# Side-chain requirements of a minibinder against EthD

The target is the ethyl tert-butyl ether degradation protein EthD.

Target sequence: MITRYALFEGKVKDGHTEAFRKAVIERILPKWKQFPHATDVRISFAESRDEGAPELSMILAINYPDLEAVEEALASPVRAEARAATEAVLAEFFEGRIHHHVMSASEFKL

Starting minibinder sequence: MSREERARRIVEELLRDAPGVDLGPEGIVIIAILRVALRRGIRSLVEALGEDELEYLRARLDEFEPKARRLVRRTIRLAEEYR

All structures and binding effects described here are predicted by computation, and none is measured.

## The second helix and the target's acidic patch

In the first round, a binder with isoleucine in place of Arg35 and glutamate in place of Tyr56 is predicted to be a far weaker hit than the starting design. That design remains the parent sequence, meaning the best so far and the one on which the next changes are made. In it, binder Arg35 lies against target Glu71 and forms a salt bridge with it, while binder Tyr56 rests on target Arg83. The variant cannot be placed reliably on the target, so any explanation is an inference from these old contacts. Isoleucine cannot pair with a carboxylate, and glutamate lacks the flat ring of tyrosine. Either loss could matter.

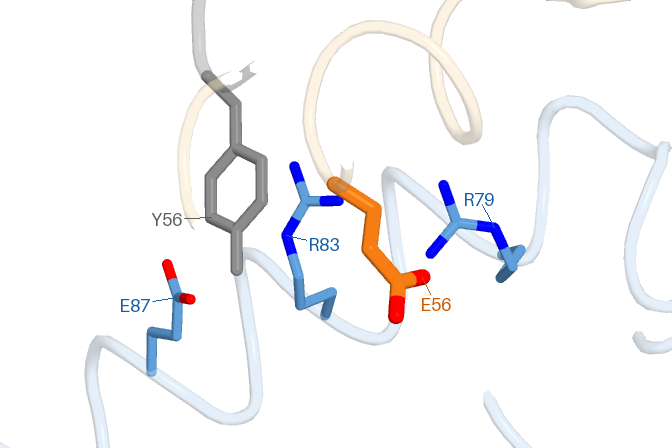
Glutamate (orange) in place of binder Tyr56 (gray), laid onto the parent's pose, with target Arg79, Arg83 and Glu87 in blue. Dashes in these pictures mark polar contacts in a single prediction; some don't hold up in repeat predictions, and the text doesn't count them.

Valine in place of Ile33, with asparagine in place of both Val36 and Arg39, makes predicted binding much weaker in the second round, and the parent sequence stands. Binder Ile33 and Val36 both cover target Ala75, and Val36 also touches target Glu71 and Glu72. Binder Arg39 forms salt bridges across the acidic patch of target Glu68, Glu71 and Glu72. The variant has no dependable pose, but a short, neutral, polar asparagine seems a poor substitute for either a hydrophobic contact or a long cation.

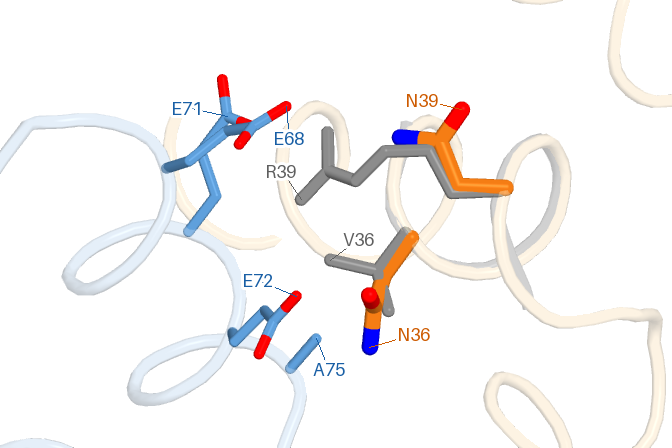
Asparagine in place of binder Val36 and Arg39, overlaid on the parent's pose beside target Glu68, Glu71, Glu72 and Ala75.

In the third round, incorporating valine in place of Ile33 and aspartate in place of Glu53 is expected to leave affinity about the same, and neither change is kept. Binder Val33 still reaches target Ala75. Binder Asp53 retains the salt bridges to target Arg79 and Arg83, although the contact with target Ala80 disappears. Elsewhere, binder Ile28 meets target Val102, the backbone of binder Ala48 hydrogen-bonds to target Arg79, and binder Arg39 loses its bridge to target Glu68. Both changed positions appear to tolerate a shorter side chain of the same chemistry.

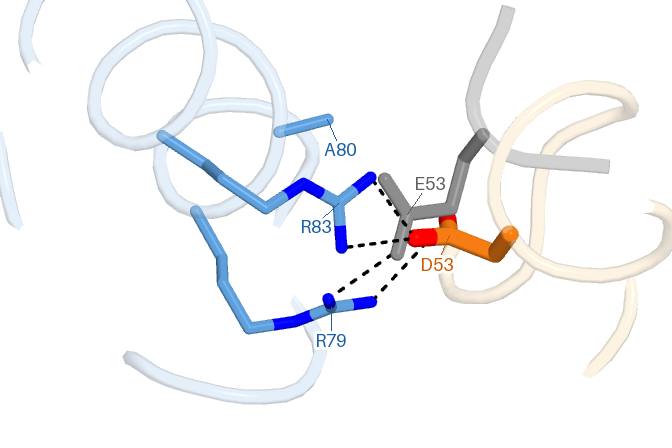
Aspartate in place of binder Glu53, with target Arg79, Ala80 and Arg83.

The fourth round's binder, with valine in place of both Ile33 and Arg35, is a far weaker predicted hit than the parent sequence and is set aside. No reliable complex emerges, but the previous round helps with interpretation. Since Val33 is tolerated there, albeit beside a different change, suspicion falls mainly on the loss of binder Arg35 and its pairing with target Glu71.

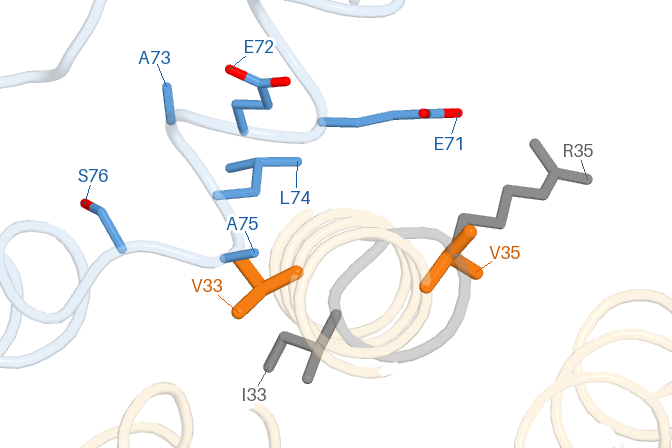
Valine in place of binder Ile33 and Arg35, superposed on the parent's pose along target Glu71 to Ser76.

## The third and fourth helices alongside the second

Histidine in place of Arg35 and asparagine in place of Ala48 make computed binding much weaker in the fifth round, so both are dropped. Histidine is shorter than arginine and mostly uncharged at neutral pH, and it probably cannot sustain the salt bridge to target Glu71. Binder Ala48, on the third helix, sits against target Ala75, where a larger polar group may fit badly. Without a trustworthy pose or a separate test, the two effects cannot be distinguished.

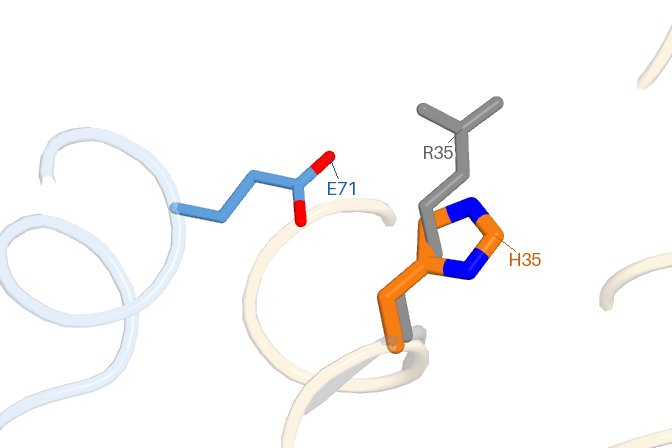
Histidine in place of binder Arg35, laid onto the parent's pose next to target Glu71.

In the sixth round, incorporating alanine in place of Arg35 and phenylalanine in place of Tyr56 is predicted to reduce affinity sharply, and the parent sequence is retained. The variant's position on the target is uncertain. Phenylalanine preserves the ring that lies on target Arg83, whereas alanine removes both the charge and the reach that serve target Glu71. The change at binder position 35 is thus the likelier cause, though the missing tyrosine hydroxyl may contribute.

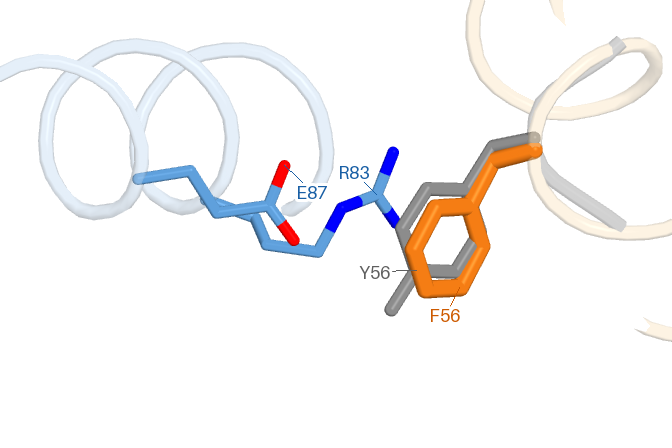
Phenylalanine in place of binder Tyr56, overlaid on the parent's pose with target Arg83 and Glu87.

The seventh round puts histidine in place of Arg39, lysine in place of Arg40, valine in place of Ala48 and phenylalanine in place of Tyr56. This binder is modelled as a far weaker hit, lacks a well-defined pose and is discarded. In the parent sequence, binder Arg39 spans the acidic patch and binder Arg40 pairs with target Glu72. Lysine keeps a positive charge but histidine largely gives it up, and valine may crowd target Ala75. Because binder Arg35 is intact here, that residue alone is evidently insufficient to hold the modelled interface.

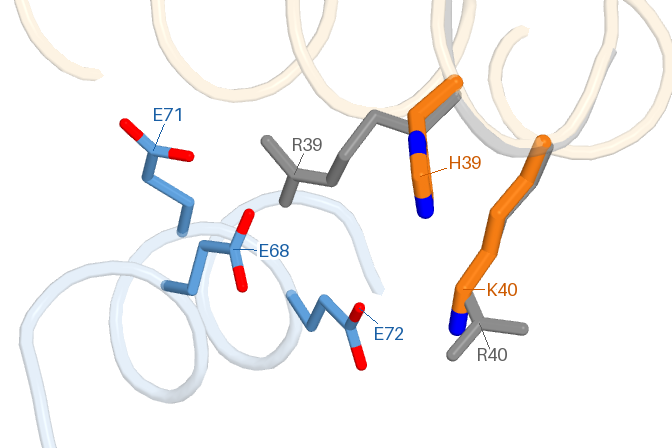
Histidine in place of binder Arg39 and lysine in place of binder Arg40, set on the parent's pose with target Glu68, Glu71 and Glu72.

Histidine in place of Arg35 and phenylalanine in place of Glu53 make predicted binding much weaker in the eighth round, and the parent sequence carries on. These changes affect charge pairs of opposite orientation: binder Arg35 with target Glu71, and binder Glu53 with target Arg79 and Arg83. Losing both would plausibly explain why the variant finds no convincing binding mode.

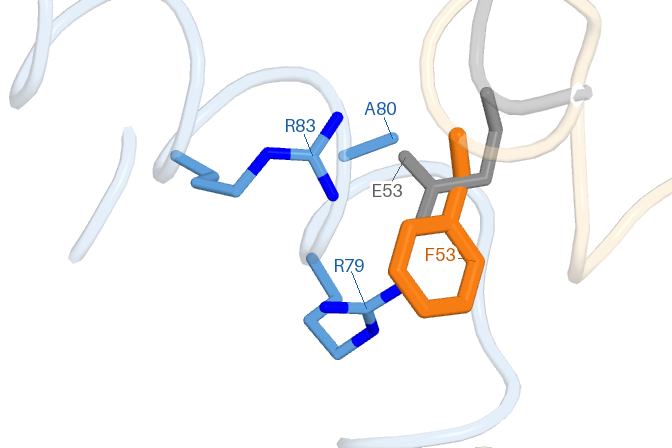
Phenylalanine in place of binder Glu53, superposed on the parent's pose near target Arg79, Ala80 and Arg83.

## The start of the second helix and the target's arginines

In the ninth round, incorporating tyrosine in place of Glu26 and methionine in place of Ile31 is expected to boost affinity, and this variant becomes the parent sequence. Binder Glu26 only grazes target Arg79, and Tyr26 makes no persistent contact. Neither residue at binder position 31 engages the target steadily. The visible gain lies between the two positions, where binder Ile28 now settles against target Val102. That contact also appears in the third round without a net benefit, so the contacts do not fully explain the improvement.

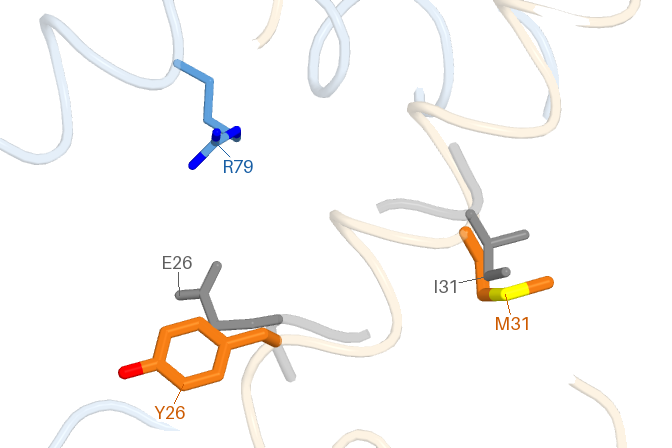
Tyrosine in place of binder Glu26 and methionine in place of binder Ile31, with target Arg79.

A binder with leucine in place of Val29 and valine in place of Glu47 is a far weaker predicted hit in the tenth round and is not carried forward. In the parent sequence, binder Val29 presses against target Arg79, while binder Glu47 merely brushes target Pro77. Leucine may be too long for the space that valine fills, or the β-branched Val47 may unsettle the third helix. The modelled complex is too uncertain to decide between them.

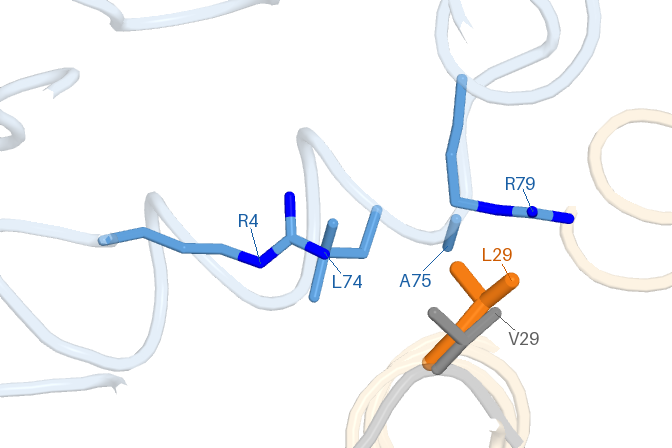
Leucine in place of binder Val29, laid onto the parent's pose among target Arg4, Leu74, Ala75 and Arg79.

The eleventh round combines leucine in place of Ile33, histidine in place of Ala48, tyrosine in place of Glu53 and tryptophan in place of Tyr56. Together they make computed binding much weaker, and all are dropped. The first two reshape the binder surface around target Ala75, and the third removes the charge that pairs with target Arg79 and Arg83. Binder Tyr56 by now hydrogen-bonds to target Glu87 as well as lying on Arg83, a geometry that tryptophan is unlikely to reproduce. No credible pose results, and any of these changes could be responsible.

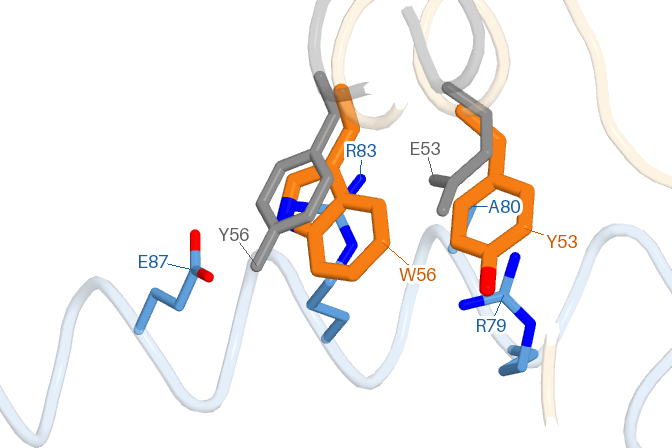
Tyrosine in place of binder Glu53 and tryptophan in place of binder Tyr56, overlaid on the parent's pose with target Arg79, Ala80, Arg83 and Glu87.

In the twelfth round, incorporating glutamine in place of Ile28 and glutamate in place of Arg70 is predicted to raise affinity, and both changes enter the parent sequence. Where binder Ile28 makes a nonpolar contact with target Val102, Gln28 hydrogen-bonds to target Arg4 and to the backbone of target His100. An amide can both donate and accept hydrogen bonds, which suits the polar groups on these target strands. Binder position 70 has no lasting target contact before or after. Gln28 therefore offers the more direct explanation, although it is not tested alone.

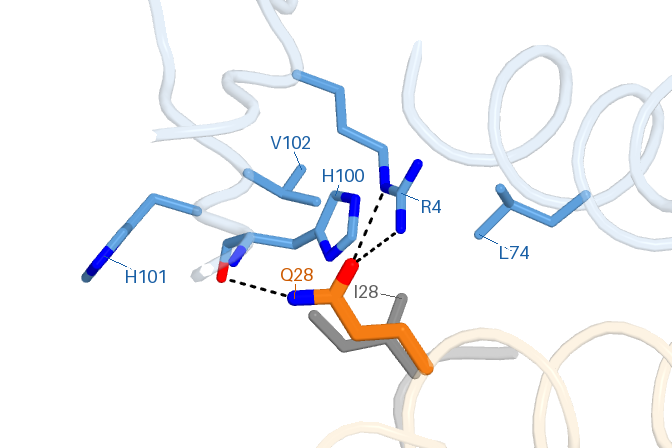
Glutamine in place of binder Ile28, with target Arg4, Leu74, His100, His101 and Val102.

The thirteenth round's binder has tryptophan in place of both Val29 and Glu53, methionine in place of Ala32 and histidine in place of Arg40. It is modelled as a far weaker hit, and the parent sequence is unchanged. Binder Val29 fits against target Arg79, and binder Ala32 against target Glu71 and Leu74, so added bulk may hold the proteins apart. The other changes probably forfeit the salt bridges from binder Arg40 to target Glu72 and from binder Glu53 to target Arg79 and Arg83. With no reliable structure for the variant, both explanations remain open.

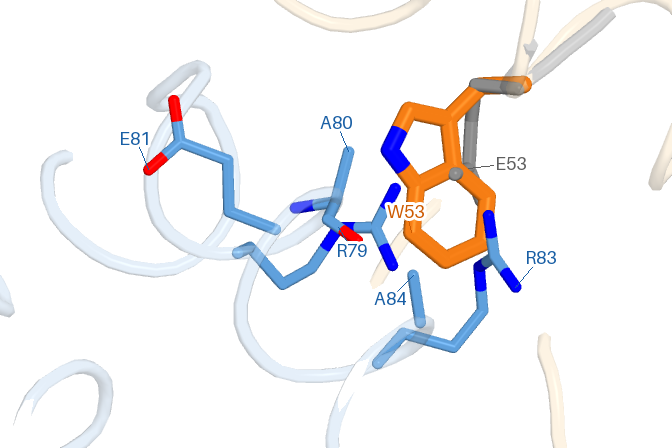
Tryptophan in place of binder Glu53, set on the parent's pose with target Arg79, Ala80, Glu81, Arg83 and Ala84.

## The rim of the interface and the supporting scaffold

Valine in place of Glu47 and tyrosine in place of Ala48 make predicted binding much weaker in the fourteenth round, and neither is kept. The pose is unresolved, but a tyrosine ring seems unlikely to fit where the methyl group of binder Ala48 meets target Ala75. Asparagine, valine and histidine at this position also belong to much poorer variants, which is consistent with limited space. However, none is tested alone, and Val47, which replaces a glancing contact with target Pro77, also features in the tenth round's loss.

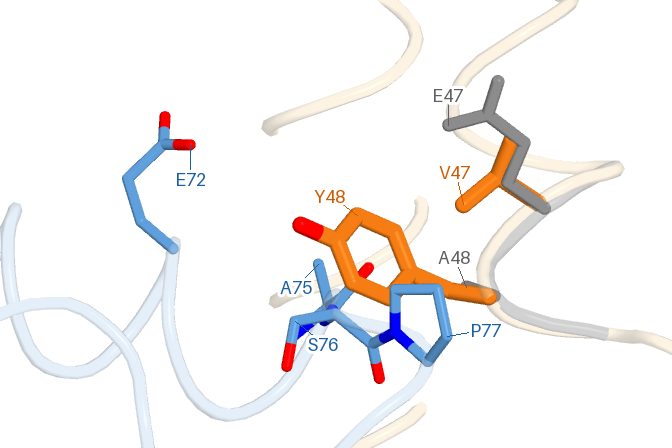
Tyrosine in place of binder Ala48 and valine in place of binder Glu47, superposed on the parent's pose with target Glu72, Ala75, Ser76 and Pro77.

In the fifteenth round, incorporating asparagine in place of Asp22, valine in place of Leu54 and isoleucine in place of Thr75 is expected to boost affinity, giving a new parent sequence. These binder positions lie in a loop, the fourth helix and the fifth helix, respectively. None touches the target consistently before or after, so the contacts offer no explanation. An effect on the binder's own fold is possible.

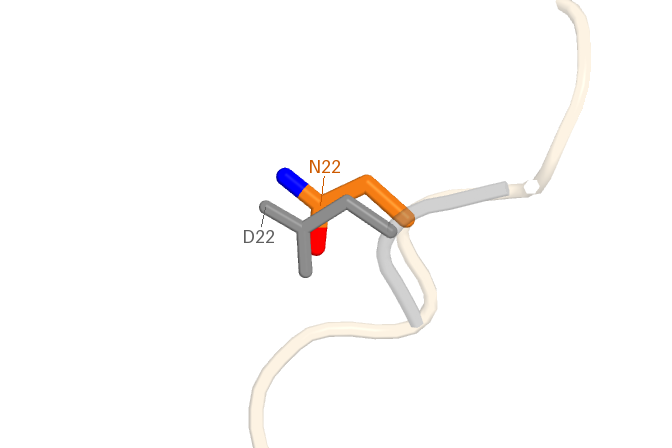
Asparagine in place of binder Asp22, with no target residue near enough to be drawn.

The sixteenth round puts glutamate in place of Arg6, phenylalanine in place of Leu23, alanine in place of Leu38 and threonine in place of Ser44. This binder is predicted to be a stronger hit than the parent sequence and replaces it. Binder Thr44 skims target Ala75 just as serine does, and the other changed positions make no sustained target contact. Binder Glu53 gains packing against target Arg83, while target Glu72 loses its salt bridge to binder Arg39 and its packing with binder Arg40. These mixed shifts do not clearly account for the gain.

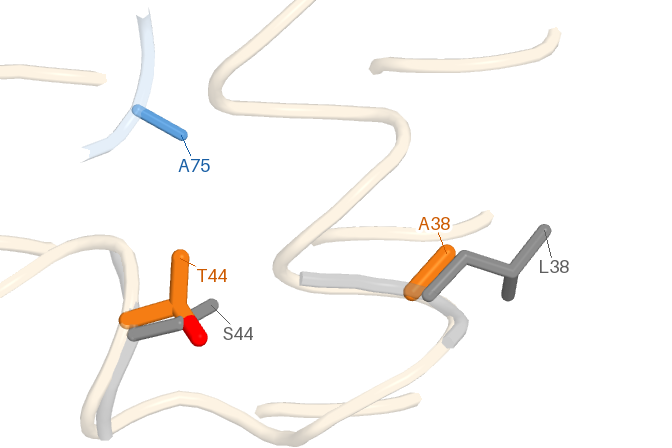
Threonine in place of binder Ser44 and alanine in place of binder Leu38, with target Ala75.

## The interface as a whole

The sixteenth round's design is the best overall, predicted to bind far better than the starting design through a confidently modelled interface. It accumulates the changes of the ninth, twelfth, fifteenth and sixteenth rounds.

Final minibinder sequence: MSREEEARRIVEELLRDAPGVNFGPYGQVIMAILRVAARRGIRTLVEALGEDEVEYLRARLDEFEPKARELVRRIIRLAEEYR

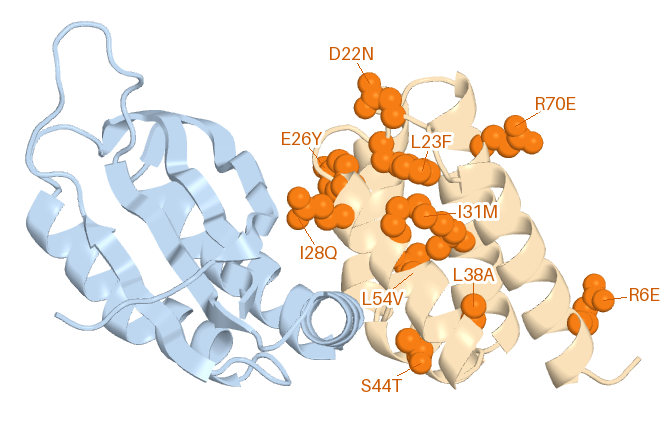
The whole final complex, with the target in pale blue, the binder in pale orange and the side chains that differ from the start as orange spheres.

The predictions favor a binder that matches two oppositely charged regions of EthD. Arginines at binder positions 35, 39 and 40 face target Glu68, Glu71 and Glu72, with the evidence strongest for Arg35. A carboxylate at binder position 53 pairs with target Arg79 and Arg83, and aspartate appears to serve about as well as glutamate. Beside it, binder Tyr56 offers a ring to target Arg83 and a hydrogen bond to target Glu87.

Between these regions, the predictions favor compact nonpolar side chains on the binder: Val29 against target Arg79, Ala32 against target Glu71 and Leu74, and Val36, Ala48 and either isoleucine or valine at position 33 around target Ala75. Glutamine at binder position 28 adds hydrogen bonds to the target's strands, and changes away from the interface can also help, for reasons the contacts do not reveal. Since every round combines several changes, each positional preference is an inference. Taken together, the predictions argue against neutralizing the binder's salt-bridging residues, making its nonpolar center polar, or enlarging its small side chains at positions 29, 32 and 48.